The target was a GIY-YIG domain-containing protein from Eubacteriales.

Target sequence: MYYVYILANATNVAIYTGVTRDLVRRVAQHRAHADPASYTARYDITKLVYFEATPSIQSAIAREKQIKSWSRKRKNALVNRRNPGWTDLYPTL

Starting nanobody, numbered sequentially along the chain: EVQLVESGGGLVQPGGSLRLSCAASGFDFEFYIMSWVRQAPGKGLEWIGRIGPVGKTKYNPSLESLVTISRDNSKNTLYLQMNSLRAEDTATYYCARARLDAKNPDSPDGFDVWGQGTTVTVSS

All structures and binding effects here were computed rather than measured, and they may be mistaken.

The first mutant, L100Q, appeared in the prediction to compromise binding severely. In the binder's CDR3, Leu100 had rested against the target's Asn83, whereas glutamine found no lasting contact. A polar amide was probably a poor substitute for leucine's nonpolar surface. The starting design remained the baseline.

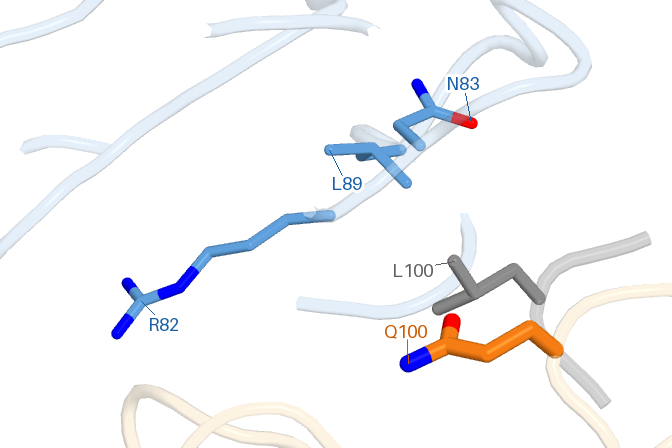
The L100Q swap, with the old side chain in gray, the new one in orange, and target residues Arg82, Asn83 and Leu89 in blue. In every panel, a dashed line is a polar contact in that particular model; only those that persist from model to model count as bonds in the text.

For P105F, further along CDR3, the computed effect was favorable for binding. Proline had made no consistent contact with the target, while the phenylalanine ring lay against the target's Pro91 and Thr92. The larger side chain seemed to extend the interface onto this helical patch, and aromatic rings often pair well with proline. The swap was carried forward.

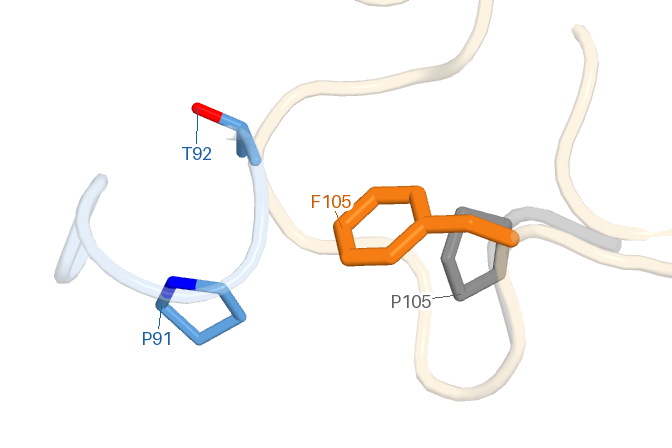
The P105F swap beside target residues Pro91 and Thr92.

The model said that I33L, in CDR1, strengthened the interface with the target. Both isoleucine and leucine sat against the target's Thr92, so the contacts did not explain the gain. Leu33 joined Phe105 in the baseline.

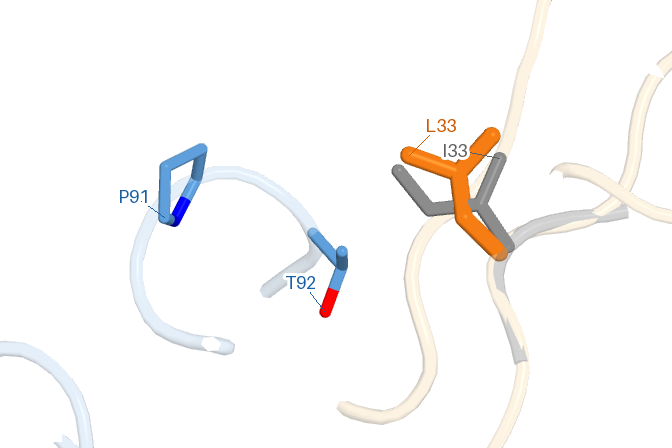
The I33L swap with target residues Pro91 and Thr92.

The L100E mutant showed much poorer predicted binding and was dropped. In this baseline, the binder's Leu100 touched both Asn83 and Leu89 of the target. Glutamate held on to neither, and the neighboring binder residue Asp101 lost its contact with the target's Thr87. A carboxylate is costly to remove from water, which may have kept it away from the nonpolar Leu89.

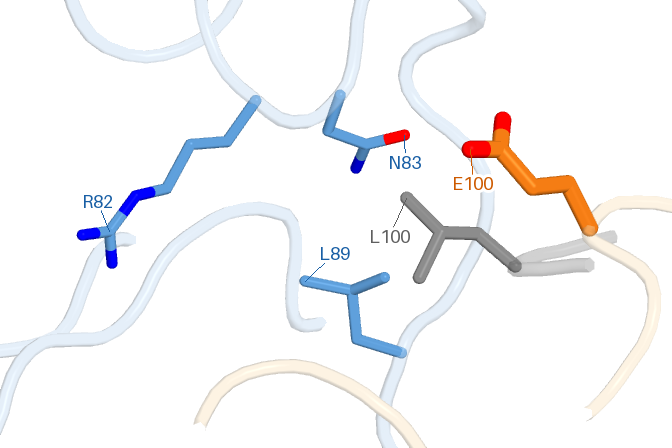
The L100E swap near target residues Arg82, Asn83 and Leu89.

As modelled, the CDR1 swap F31L appeared to weaken binding sharply. The binder's Phe31 had spanned the target's Phe51, Arg82 and Leu89, linking a strand, a helix and a loop. Leucine kept Phe51 and Arg82 but no longer reached Leu89, suggesting that hydrophobicity was not enough without the ring's size and shape. Phe31 stayed.

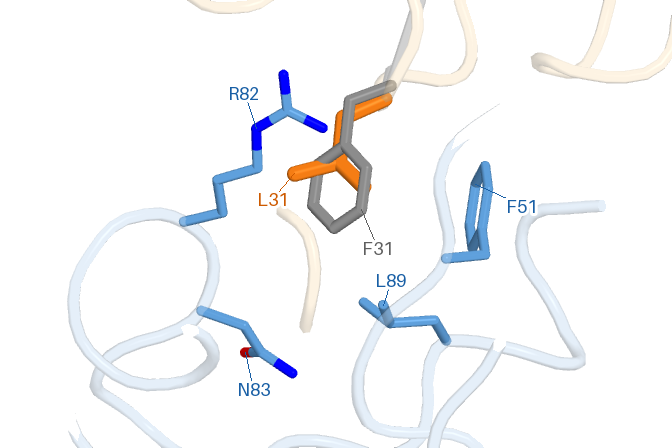
The F31L swap among target residues Phe51, Arg82, Asn83 and Leu89.

The predicted effect of L100Y was strongly unfavorable, and the baseline was kept. Tyrosine gave up leucine's contacts with the target's Asn83 and Leu89, settling against Pro84 and Thr87 and forming a backbone hydrogen bond with the latter. The binder's Asp101 meanwhile came away from Thr87. The ring apparently did not fit where leucine had, and its new contacts did not make up the difference.

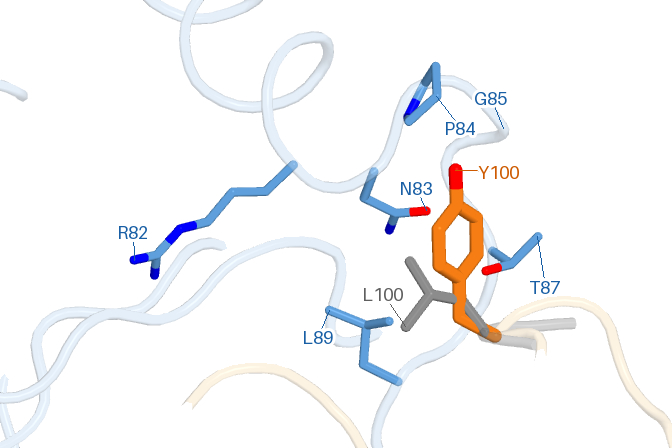
The L100Y swap with target residues including Asn83, Pro84, Thr87 and Leu89.

According to the model, L33A left the interface about as strong as before. Alanine only grazed the target's Thr92, where leucine had made fuller contact, but the binder's Arg50 gained a hydrogen bond to the backbone of that threonine. The new bond may have offset the lost packing. With no clear gain, Leu33 remained in the baseline.

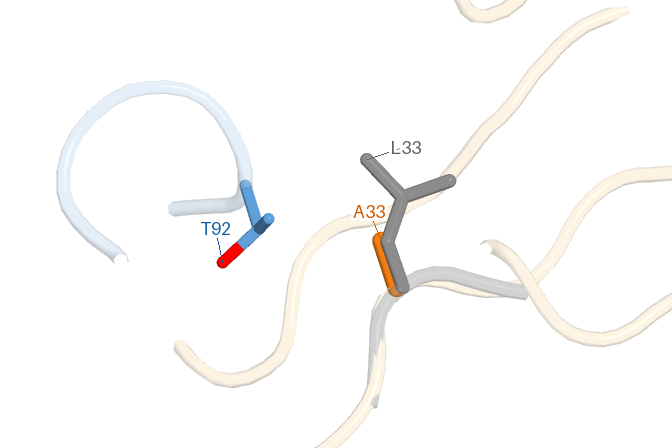
The L33A swap beside target residue Thr92.

The L100W mutant showed far weaker computed binding and was set aside. Tryptophan lay against the target's Arg82 and Asn83 but missed Leu89, and the binder's Asp101 again lost the target's Thr87. Together with the tyrosine result, this suggested that the site needed leucine's compact shape more than additional nonpolar surface.

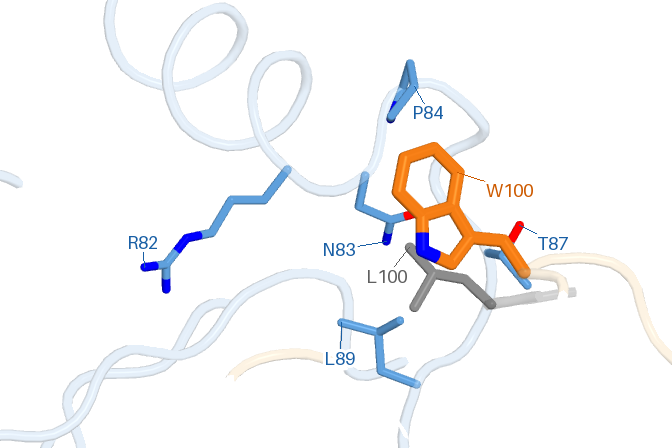
The L100W swap among target residues Arg82, Asn83, Pro84, Thr87 and Leu89.

The paired swaps E30D and F105Y appeared to boost binding in the prediction. In CDR1, the shorter Asp30 kept the salt bridge that glutamate had made with the target's Arg82. In CDR3, Tyr105 covered the target's Pro91 and Thr92, as phenylalanine had. The unchanged partners offered no explanation, and neither swap could be credited alone. Both entered the baseline.

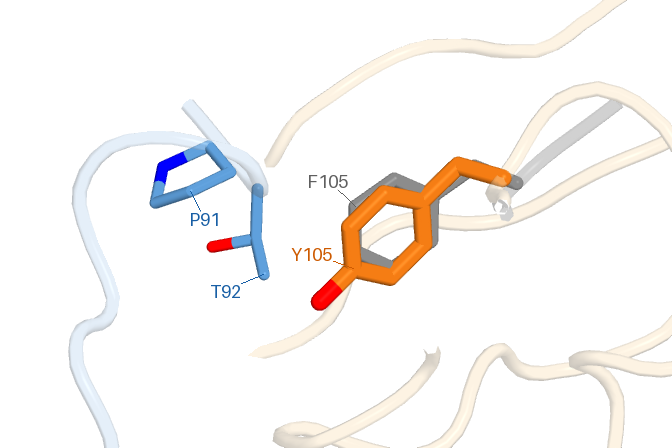
The F105Y swap with target residues Pro91 and Thr92.

For Y105L, the computed effect on binding was roughly neutral. Leucine stayed against the target's Thr92 but lost the contact that tyrosine had made with Pro91. An aromatic ring therefore seemed dispensable here, perhaps because reaching Thr92 supplied much of the benefit. The baseline kept Tyr105.

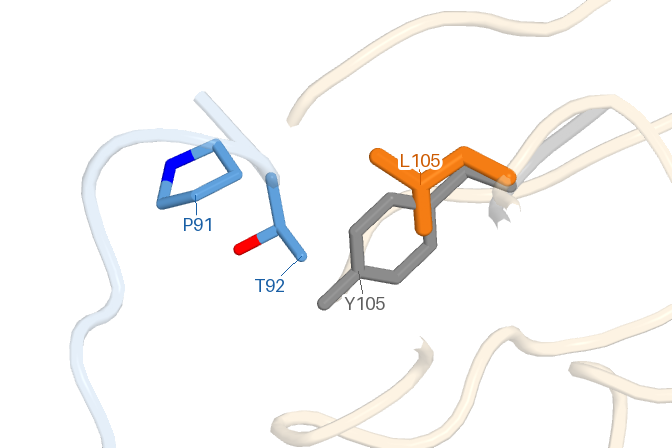
The Y105L swap beside target residues Pro91 and Thr92.

The model indicated that F31I combined with the CDR2 swap P53Q greatly weakened the interface. Phe31 had contacted the target's Phe51, Arg82, Asn83 and Leu89 in this baseline, and isoleucine retained only Arg82. Gln53 kept proline's contacts with the target's Phe51 and Leu93, added Thr92, and hydrogen-bonded to Thr92 and Leu93 through both backbone and side chain. The binder's Val54 also gained a backbone bond to Leu93.

Elsewhere, the binder's Asp28 and Leu100 stopped packing against the target's Arg82 and Asn83, respectively. The losses around CDR1 plausibly outweighed the gains at CDR2, although neither swap was tested alone. Both were dropped.

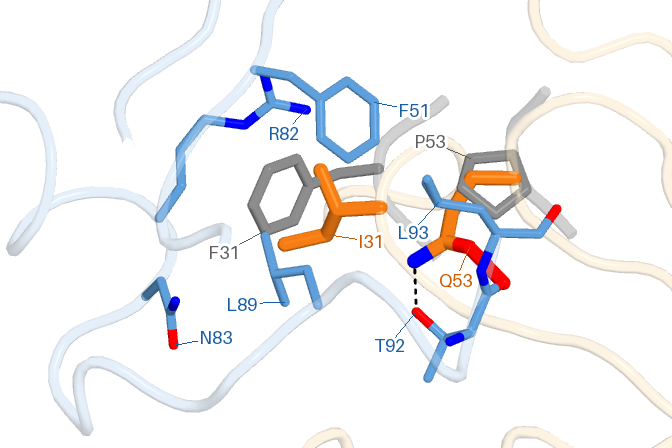
The P53Q and F31I swaps with target residues Phe51, Arg82, Asn83, Leu89, Thr92 and Leu93.

The mutant carrying P53V and L100E showed much poorer modelled binding and was not kept. Val53 lay against the target's Phe51 and Thr92, where proline had met Phe51 and Leu93. Its backbone hydrogen-bonded to those of Thr92 and Leu93, and the binder's Val54 also bonded to Leu93. Glu100, however, had no stable partner in place of the target's Asn83 and Leu89.

CDR1 loosened too: Asp28 lost its packing and Asp30 its salt bridge with the target's Arg82, and Phe31 left the target's Phe51. Since L100E had fared very badly alone, the contribution of Val53 was unclear.

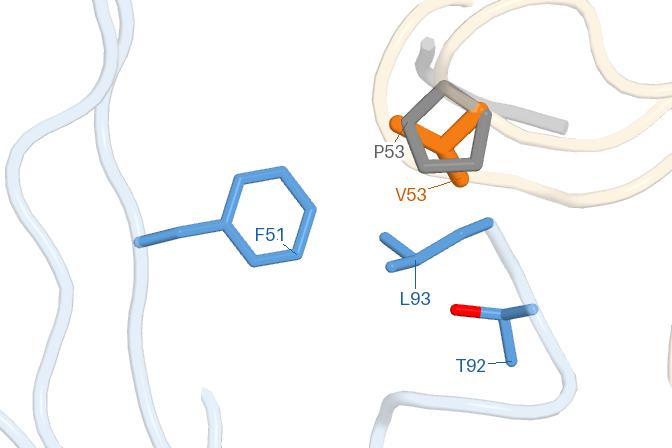
The P53V swap near target residues Phe51, Thr92 and Leu93.

By computation, F31H appeared to compromise binding heavily. Histidine held the target's Phe51 and Arg82 but let go of Asn83 and Leu89. Its smaller, more polar ring probably could not cover the same surface, and like leucine and isoleucine at this position, it fell short of Leu89. Phe31 was retained.

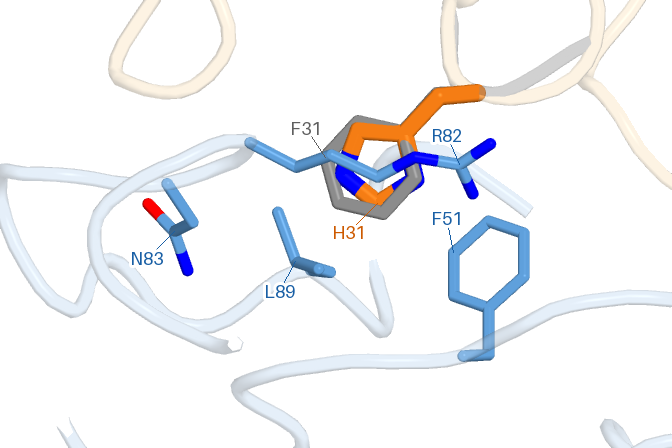
The F31H swap among target residues Phe51, Arg82, Asn83 and Leu89.

The predicted effect of D30Q was unfavorable for binding. Aspartate's salt bridge with the target's Arg82 gave way to a glutamine that merely brushed Phe51 and Arg82, and the binder's Asp28 no longer packed against that arginine. Both aspartate and glutamate had formed the bridge, so the missing negative charge was the likely cause. Asp30 stayed.

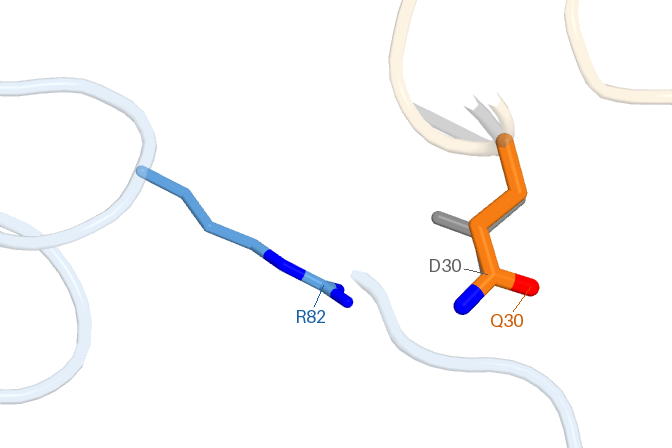
The D30Q swap beside target residue Arg82.

The model said that the adjacent CDR3 swaps L100R and D101L weakened the interface. Arg100 kept the target's Leu89, possibly through its aliphatic stem, but lost Asn83. Leu101 touched the target's Thr87, as aspartate had, while the binder's Lys56 in CDR2 parted from the target's Val24. The setback was milder than for the single swaps at position 100, but the two effects could not be separated. Neither swap was carried forward.

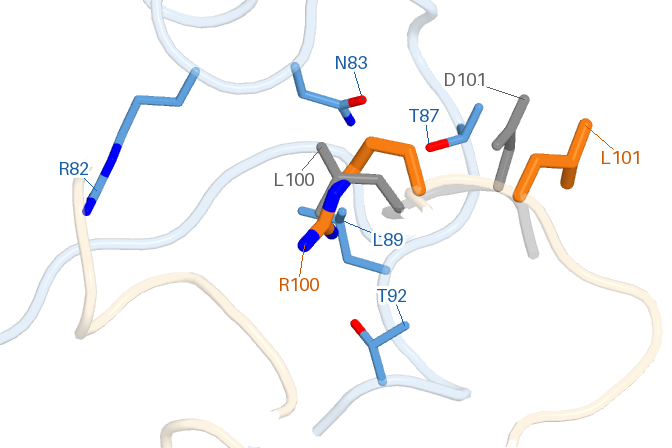
The L100R and D101L swaps with target residues Arg82, Asn83, Thr87, Leu89 and Thr92.

The mutant combining F31Y and P53L showed poorer predicted binding. Tyr31 kept the target's Phe51, Arg82 and Leu89 and hydrogen-bonded to the Phe51 backbone, but lost Asn83. Leu53 added the target's Thr92 to proline's partners and made backbone hydrogen bonds with Thr92 and Leu93. The binder's Val54 and Lys56 also bonded to the Leu93 backbone, and Val54 reached Phe51.

Against this, the binder's Asp28, Leu100 and Asp101 lost their packing with the target's Arg82, Asn83 and Thr87, respectively. A closer fit at CDR2 again seemed to come at a cost elsewhere, though neither swap could be blamed alone. The baseline was unchanged.

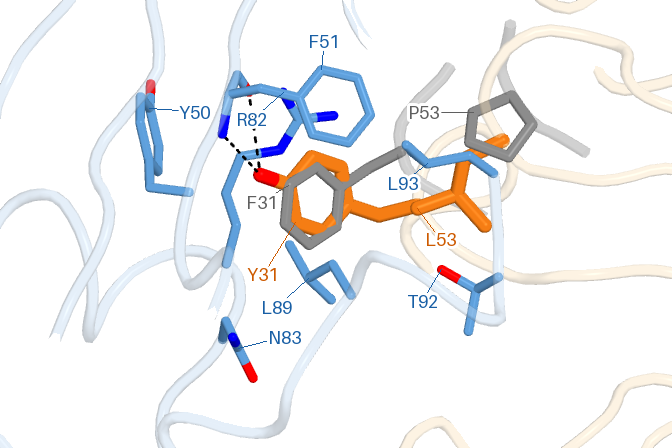
The F31Y and P53L swaps with target residues including Phe51, Arg82, Asn83, Leu89, Thr92 and Leu93.

The best design overall carried E30D, I33L and P105Y, the last by way of phenylalanine, and was predicted to bind far better than the starting nanobody.

Final sequence: EVQLVESGGGLVQPGGSLRLSCAASGFDFDFYLMSWVRQAPGKGLEWIGRIGPVGKTKYNPSLESLVTISRDNSKNTLYLQMNSLRAEDTATYYCARARLDAKNYDSPDGFDVWGQGTTVTVSS

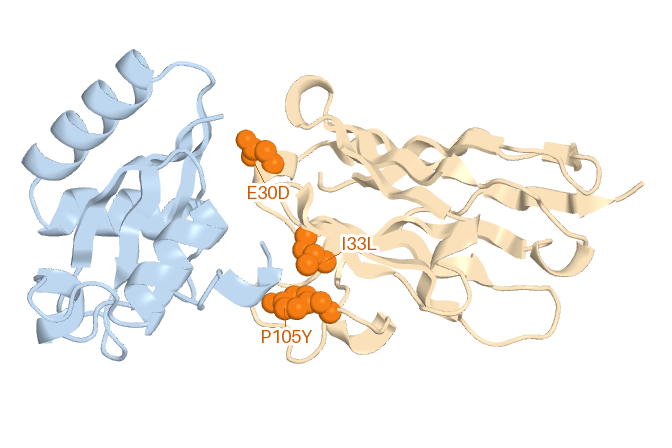
The whole final complex, with the target in pale blue, the binder in pale orange, and the side chains changed by E30D, I33L and P105Y as orange spheres.

Against this target, the predictions favored two closely fitted hydrophobic anchors on the binder: Phe31, spanning the target's Phe51, Arg82, Asn83 and Leu89, and Leu100, against Asn83 and Leu89. They also favored an acidic residue at binder position 30, which joined Asp28 in pairing with the target's Arg82. The binder positions facing the target's Thr92 were more tolerant. At 105, phenylalanine outranked proline and leucine roughly matched tyrosine, pointing to a side chain large enough to reach the threonine. At 33, leucine outranked isoleucine, and alanine did about as well as leucine.

In CDR2, the favored design kept Pro53, Val54 and Lys56 around the target's Leu93, where they also met Phe51, Tyr3 and Val24, respectively. The case for proline was less certain, because it was only ever replaced alongside an anchor. The predictions argued against smaller or more polar residues at 31, against polar, charged or bulky aromatic residues at 100, and against removing the charge at 30. They did not reward extra hydrogen bonds when the anchors lost their packing in exchange.